Redesigning a minibinder for a C_GCAxxG_C_C family protein

The target is a C_GCAxxG_C_C family protein from Eubacteriales.

Target sequence: MLRDRVRDYYLVKDNNCAETTLHAIDDEYHLDLPEEAFKLVAGFGAGLGCGKTCGALCACIAALGKMSVGERAHATPGFKEQCAALVEKFTETLGDTECSALTQKYKKEETRCLDTVMLAADVFEEFAKERNA

Starting minibinder: LLNFKEVWKAIKEVEDEEAREILEEAYKLWVTGKFKSPEYKERMRKKIKENPEVEKAAKEDPPLRKLLKLFQ

In silico complex, binder last:
């Protein structure tokens, strides 16, 4: 299960929620991401540093871009709607997309946002399974 | 398993314009999740049956064949 890949990255390797989520997806789906890719998502942690959009969700969207976009986003039919569908599934499962709201709902003293990252992983895995991807 | 980029690349290679447009519509239904709707699925099945070039292209291309299986 994709959720089983997040604990080590988050709690042991000290990656933030976005880095953790992208690492787990990279490993599970064999995206072969270069090290620089994780630096591009690092700023999404803590809801873009200010409690806004969940960094784990943003990392899921980044992974979807890697999986779907060949030449560019506008040359990839349905890509915007595909991203919207993933956000919708995330919202249905977790109840919100904002880091500040998700922190109030899921954050624990010892594991911080691990539960949110695990649920984001579940959402991504189900999204992919539904599409046989 | 299906690969989003692999399937899209295969669609772009289809010579018959109408078949390519039908496959692109199928691709959009797939990536958005709408293909799970019985209504969308049945409409797509009819379009595929009405244009033999779609199945002809898929017969020779595993990514396209796997895409079309989603609508069977």
């Amino acid at each position: 299960m994709l959720r089983d890949r997040v604990r080590d990255y988050y709690l042991v390797k000290d990656n933030n929620c976005a880095e953790t989520t992208l690492h787990a997806i990279d490993d599970e789906y064999h995206l072969d991401l270069p090290e620089e890719a994780f630096k591009l998502v690092a700023g999404f942690g803590a809801g873009l540093g200010c409690g806004k959009t969940c960094g784990a969700l943003c990392a899921c969207i980044a992974a979807l871009g890697k999986m779907s976009v060949g030449e560019r986003a506008h040359a990839t039919p349905g890509f915007k709607e595909q991203c919207a569908a993933l956000v919708e599934k995330f919202t249905e499962t977790l109840g919100d997309t904002e880091c500040s709201a998700l922190t109030q709902k899921y954050k624990k003293e010892e594991t911080r946002c691990l539960d949110t990252v695990m649920l984001a992983a579940d959402v991504f895995e189900e999204f992919a399974k539904e599409r046989n991807a | 398993l299906l690969n989003f980029k692999e399937v899209w690349k295969a669609i772009k290679e289809v010579e018959d314009e109408e078949a390519r447009e039908i496959l692109e519509e199928a691709y959009k239904l797939w990536v958005t999740g709408k293909f799970k709707s019985p209504e969308y699925k049945e409409r797509m099945r009819k379009k595929i049956k009405e244009n033999p070039e779609v199945e002809k292209a898929a017969k020779e291309d595993p990514p396209l064949r796997k895409l079309l299986k989603l609508f069977q």

All structures and binding outcomes described here were computed, not measured.

The first round changed the binder's Phe4 to Ala, Lys28 to Arg and Lys36 to Arg. Phe4, in the first helix, lay against the target's Met67, Ser68, Arg131 and Ala133, while Lys28 touched its Pro77 and Lys36 its Glu130. Predicted affinity fell sharply, and no reliable complex emerged. Losing the large ring is a plausible cause, though the three replacements could not be judged separately.

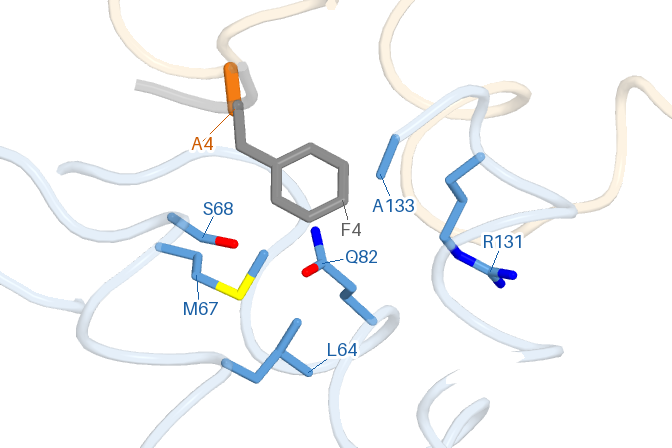
Phe4 to Ala near the target's Met67, Ser68, Arg131 and Ala133, with the old side chain gray, the new one orange and target residues blue. These views use one predicted model apiece and draw its polar contacts as dashes; the description keeps to bonds found in a majority of the models.

Round two tried Leu1 to Tyr, Val31 to Pro and Thr32 to Ile. Leu1 rested on the target's Asn132. In the binder's second helix, Val31 and Thr32 touched the target's Gln82 and Glu81 respectively, and both hydrogen-bonded to its Arg131 through their backbones. The set was predicted to be very harmful, leaving the binding position uncertain. Proline may have distorted the helix that presented those backbone groups.

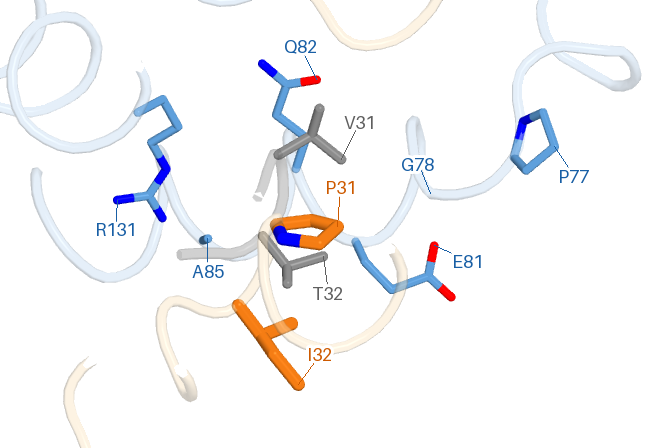
Val31 to Pro and Thr32 to Ile beside the target's Glu81, Gln82 and Arg131.

Next came Phe4 to Glu and Lys28 to Ser, altering the ring beside the target's Met67 and the chain against its Pro77. Together they were predicted to diminish binding greatly, and the model found no convincing fit. A charged carboxylate probably suited the ring's partly greasy site poorly, and serine offered little surface to a proline.

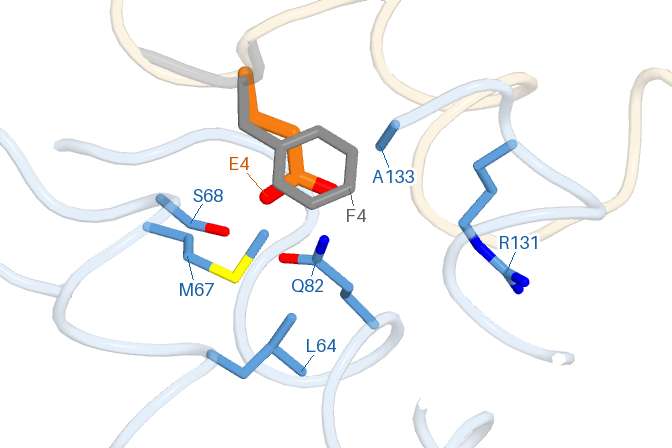
Phe4 to Glu, overlaid on the earlier design's pose, near the target's Met67, Ser68 and Arg131.

Round four made one replacement, Val31 to Tyr, where the binder met the target's Gln82 and Arg131. Predicted affinity plunged, with no dependable bound arrangement. The likely explanation was that a bulky ring could not be accommodated where a compact valine had sat.

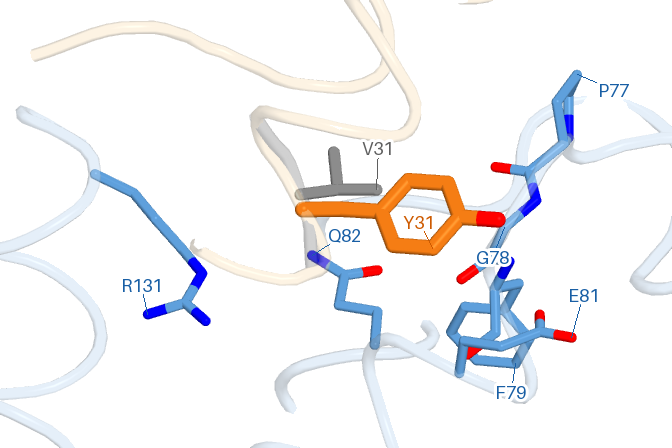
Val31 to Tyr, overlaid on the earlier design's pose, among the target's Pro77, Gly78, Gln82 and Arg131.

Round five changed Leu2 to His in the binder's opening loop, where the leucine's backbone hydrogen-bonded to that of the target's Asn132. This was predicted to diminish binding severely. His2 only grazed Asn132, the hydrogen bond was gone, and the binder's Phe4 lost touch with the target's Ala133. The stiff, polar ring may have shifted the loop out of alignment.

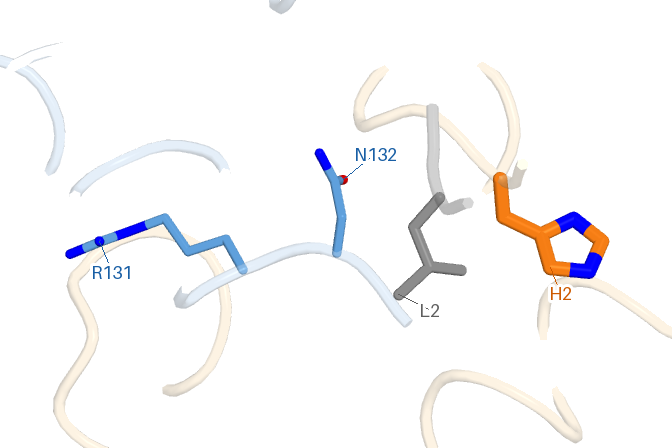
Leu2 to His beside the target's Arg131 and Asn132.

The same position, with its backbone link to the target's Asn132, was then changed from Leu2 to Met. Predicted affinity rose, and this design became the baseline. Met2 preserved the hydrogen bond and also nestled against Asn132, while the binder's Leu1 largely let go of that residue. A flexible, nonpolar chain could apparently add contact without pulling the backbones apart.

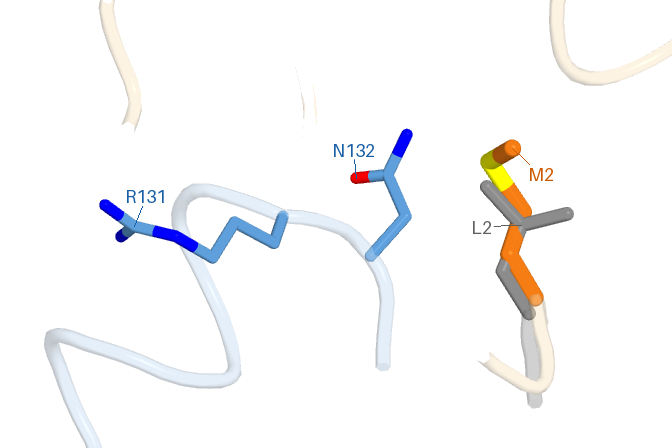
Leu2 to Met beside the target's Arg131 and Asn132.

Round seven paired Phe4 to Tyr, at the ring lying on the target's Met67 and Ser68, with Val31 to Gly, next to its Gln82. The pair was predicted to be highly harmful and yielded no trustworthy complex. Glycine was the likelier culprit, since it removes side-chain packing and loosens helices, whereas tyrosine keeps the ring.

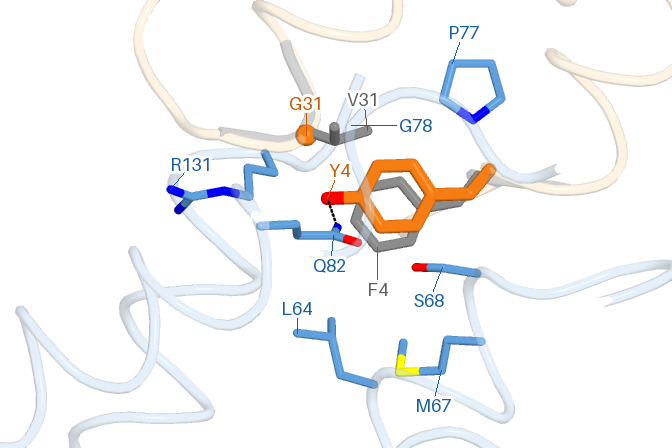
Phe4 to Tyr and Val31 to Gly near the target's Met67, Ser68, Gln82 and Arg131.

Leu1 to Lys, Trp30 to Arg and Val31 to Ile followed. Leu1 now only brushed the target's Asn132 and Ala133. Trp30 lay against the target's Arg131 and hydrogen-bonded to its backbone, and Val31 touched its Gln82. Predicted affinity dropped steeply, and the binder could not be placed with confidence. Putting a positive charge beside Arg131 may have been costly, although that change was not tested alone.

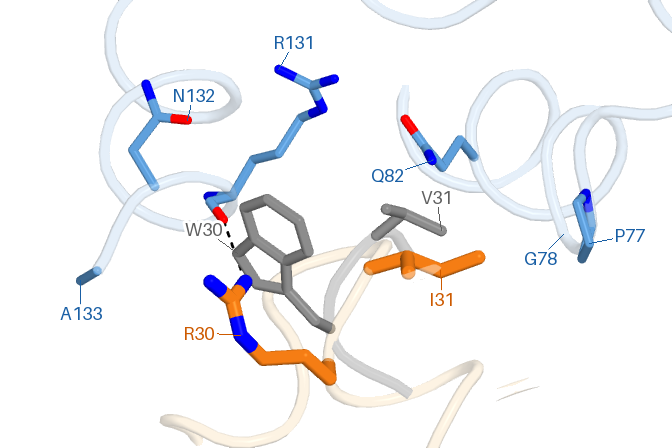
Val31 to Ile and Trp30 to Arg near the target's Gln82, Arg131 and Asn132.

Round nine combined Leu1 to Tyr with Gly33 to Asp. Both were loop residues with only glancing contacts, Leu1 at the target's Asn132 and Ala133, and Gly33 at its Arg131. The combination was predicted to diminish binding substantially. The binder adopted a different pose, with Tyr1 against the target's Glu130, Arg131 and Asn132, and Asp33 touching its Ser68 and forming a salt bridge with Arg131. These attractive contacts presumably failed to make up for leaving the original arrangement.

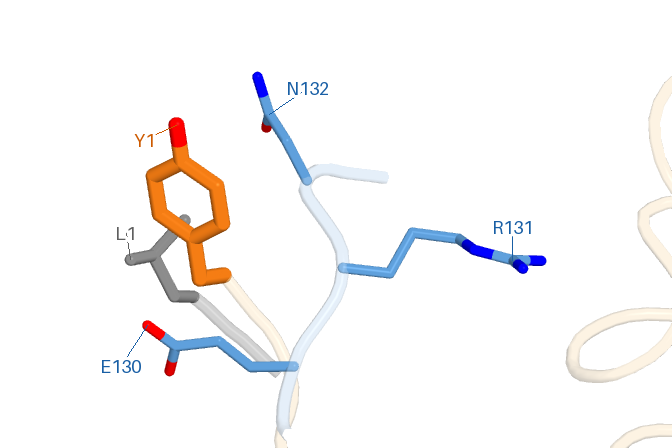
Leu1 to Tyr, with the old binder overlaid on the new pose, beside the target's Glu130, Arg131 and Asn132.

In round ten, the replacements were Lys5 to Arg and Val31 to Leu. Lys5 lay along the target's Met67, Ser68 and Val69 and hydrogen-bonded to the backbone of its Lys66, despite their like charges. Val31 still met Gln82 and Arg131. Predicted affinity fell. Arg5 bonded to the target's backbone at Met67 and Val69 instead, and Leu31 additionally reached its Ser68 and Gly78. The binder's Tyr27 and Lys36 gained hydrogen bonds, but its Trp8 lost one to the backbone of the target's Ala75. The larger side chains may have nudged the interface out of its better fit.

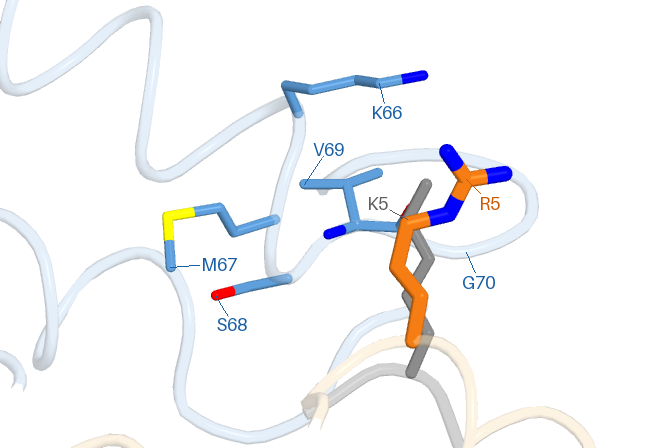
Lys5 to Arg along the target's Lys66, Met67, Ser68 and Val69.

Tyr27 to Phe then removed the hydroxyl from a second-helix ring that rested on the target's Pro77. The replacement was predicted to be harmful. Phe27 still sat on Pro77, and the binder's Lys5 and Val31 even picked up the target's Gly70 and Gly78 respectively, so the contacts did not explain the decline.

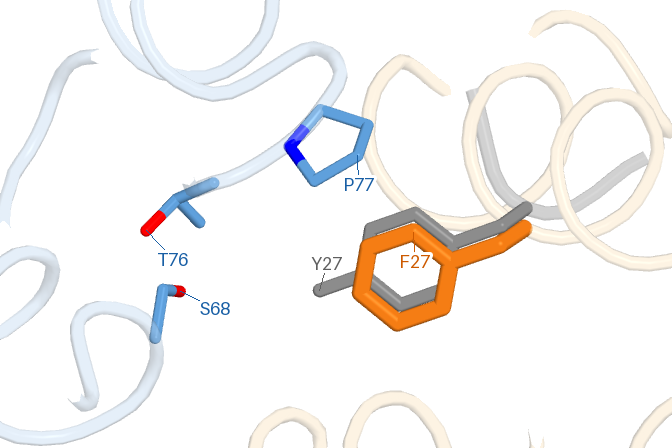
Tyr27 to Phe near the target's Ser68, Thr76 and Pro77.

Round twelve brought Leu1 to Ser, Lys28 to Val and Lys46 to Glu. Leu1 was at the fringe of the target's Asn132 and Ala133, Lys28 touched its Pro77, and Lys46, in the binder's third helix, had no lasting contact. The trio was predicted to boost binding and was carried into a new baseline. Ser1 settled against Ala133, Val28 covered both Pro77 and Gly78, and Glu46 stayed off the interface. A compact, nonpolar valine plausibly suited that uncharged target loop, but the credit belonged to the group.

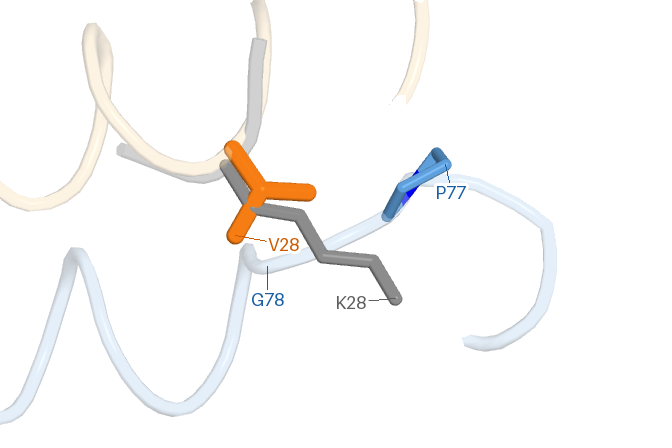
Lys28 to Val against the target's Pro77 and Gly78.

The next replacement was Leu70 to Ser in the binder's fifth helix, where leucine made no consistent contact with the target. Predicted affinity fell a long way. Ser70 hydrogen-bonded to the target's Asn132, but the binder's Met2 lost its backbone bond to that residue. Ser1 and Phe4 left the target's Ala133, and Met2, Phe4 and Lys5 formed other contacts. Leucine may have been supporting the binder's fold, and with it the position of the opening loop.

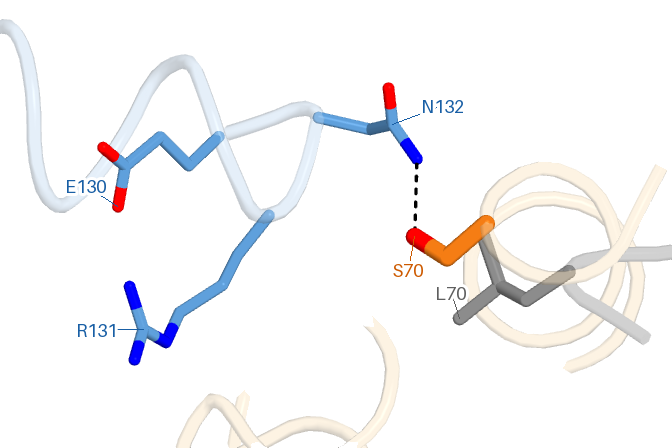
Leu70 to Ser near the target's Glu130, Arg131 and Asn132.

Round fourteen tested Tyr27 to Met and Lys36 to Tyr, at residues touching the target's Pro77 and Glu130 respectively. They were predicted to be very harmful, and no credible complex was found. The pair gave up both a ring against proline and a positive charge near glutamate, either of which could have mattered.

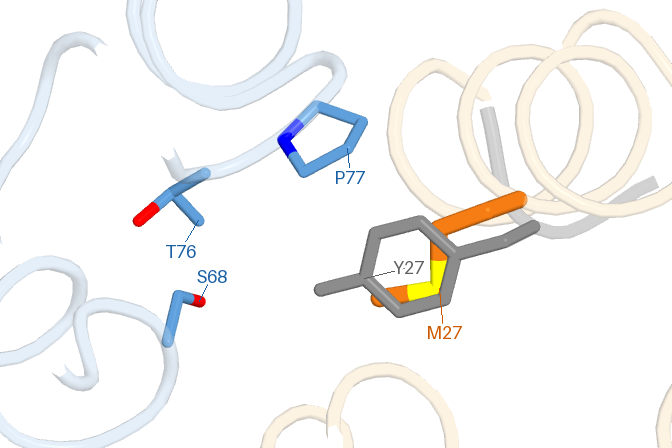
Tyr27 to Met near the target's Ser68, Thr76 and Pro77.

Asp61 to Asn neutralized a binder loop residue with no persistent target contact. It was predicted to be harmless, leaving affinity about level, and was not carried forward. Asn61 also stayed clear of the target, which probably explained why the charge mattered so little.

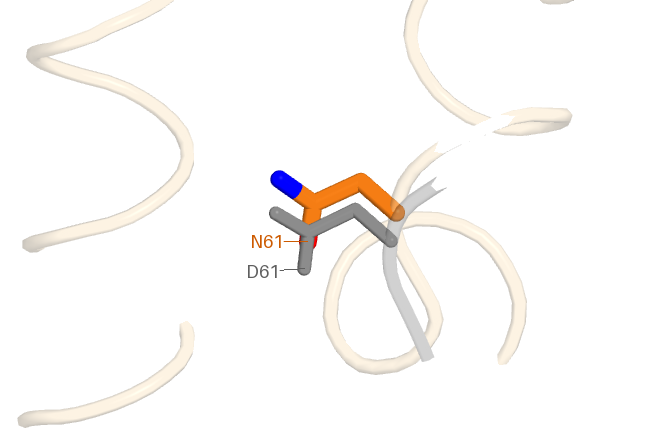
Asp61 to Asn, with no target residue near enough to be drawn.

Round sixteen introduced Trp8 to Asp, Val28 to Leu and Trp30 to Gln. Trp8 touched the target's Pro77 and hydrogen-bonded to the backbone of its Ala75. Val28 covered Pro77 and Gly78, and Trp30 held Arg131. Predicted affinity sank heavily. Gln30 still bonded to Arg131, but Asp8 lost the Ala75 bond and Leu28 no longer touched Gly78. The binder's Asn3 and Phe4 gained contacts around the target's Met67, while Ser1 and Glu24 lost theirs and Met2 lost its bond to Asn132. Removing two broad rings likely unsettled the interface.

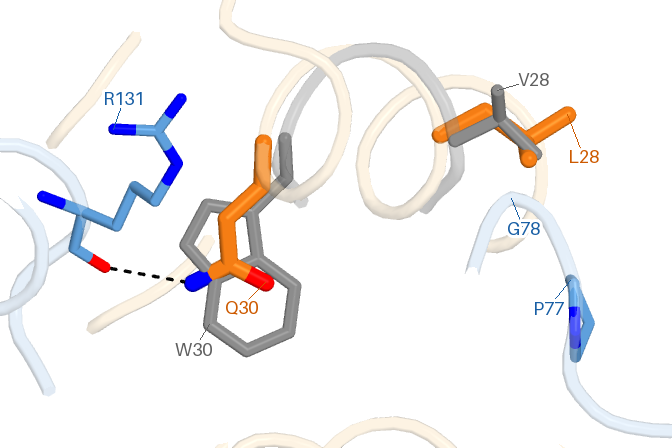
Val28 to Leu and Trp30 to Gln near the target's Pro77, Gly78 and Arg131.

Round seventeen coupled Phe4 to Tyr with Glu24 to Thr. Phe4 lay against the target's Met67, Ser68, Arg131 and Ala133, and Glu24, in the second helix, touched its Pro77. The pair was predicted to be helpful and joined the baseline. Tyr4 kept its neighbors except Arg131, and Thr24 stayed on Pro77. With no new contacts, the reason was unclear, though an uncharged threonine may have suited the proline better. Tyrosine was evidently acceptable here, which pointed further toward Gly31 as the trouble in round seven.

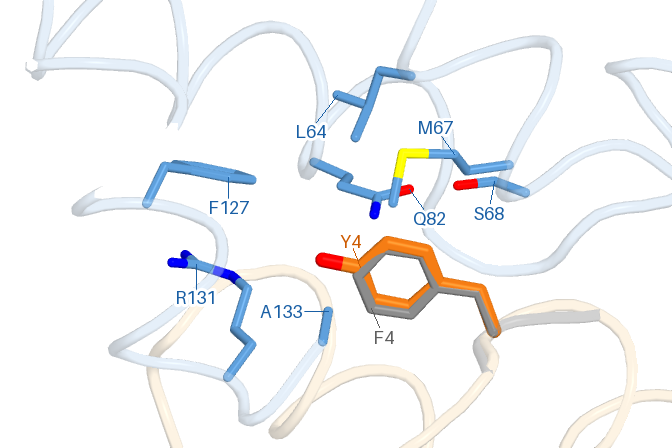
Phe4 to Tyr among the target's Met67, Ser68, Arg131 and Ala133.

Round eighteen tried Lys5 to Arg with Tyr27 to Asn. Lys5 ran along the target's Lys66 to Val69, and Tyr27 rested on its Pro77. These were predicted to diminish binding drastically, and the bound position became uncertain. Asparagine could not match the ring's packing surface, and arginine may again have disturbed the fit.

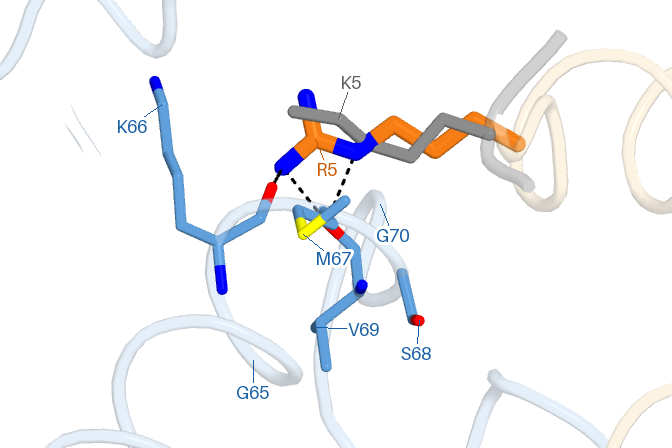
Lys5 to Arg along the target's Lys66, Met67, Ser68 and Val69.

The best design was therefore the one from round seventeen, carrying Leu1 to Ser, Leu2 to Met, Phe4 to Tyr, Glu24 to Thr, Lys28 to Val and Lys46 to Glu. Its predicted affinity was far above that of the starting design, and its interface was modelled with confidence.

Final minibinder: SMNYKEVWKAIKEVEDEEAREILTEAYVLWVTGKFKSPEYKERMREKIKENPEVEKAAKEDPPLRKLLKLFQ

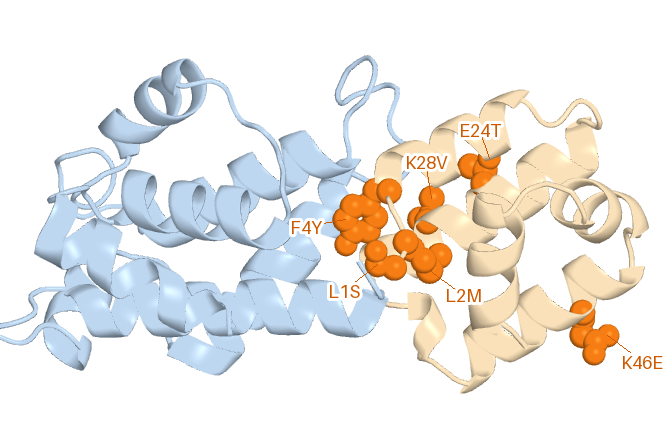
The whole final complex, with the target pale blue, the binder pale orange and side chains that differ from the start shown as orange spheres.

The predictions favored a binder that held three parts of this target. Along the target's Lys66 to Val69, they favored an aromatic ring at binder position 4 and lysine at 5. Around its Pro77, they favored Trp8, which also bonded to the target's Ala75 backbone, and Tyr27, with compact, uncharged residues at 24 and 28. At the target's Glu130 to Ala133, the preferred binder had a small Ser1, a flexible Met2 pairing backbones with Asn132, and Lys36 beside Glu130. Its Trp30 and Phe35 lay against Arg131, which also bonded to the backbones of Val31 and Thr32. Several of these preferences rested on grouped replacements, and Phe35 was never varied.

The clearest things to avoid, according to the predictions, were tyrosine at binder position 31, where no variant improved on valine, histidine at 2, phenylalanine at 27 and serine in place of Leu70. Designs that stripped away the large aromatic side chains also fared poorly. New hydrogen bonds and even a salt bridge did not raise predicted affinity when they came at the expense of the existing pose or its bonds to the target's backbone.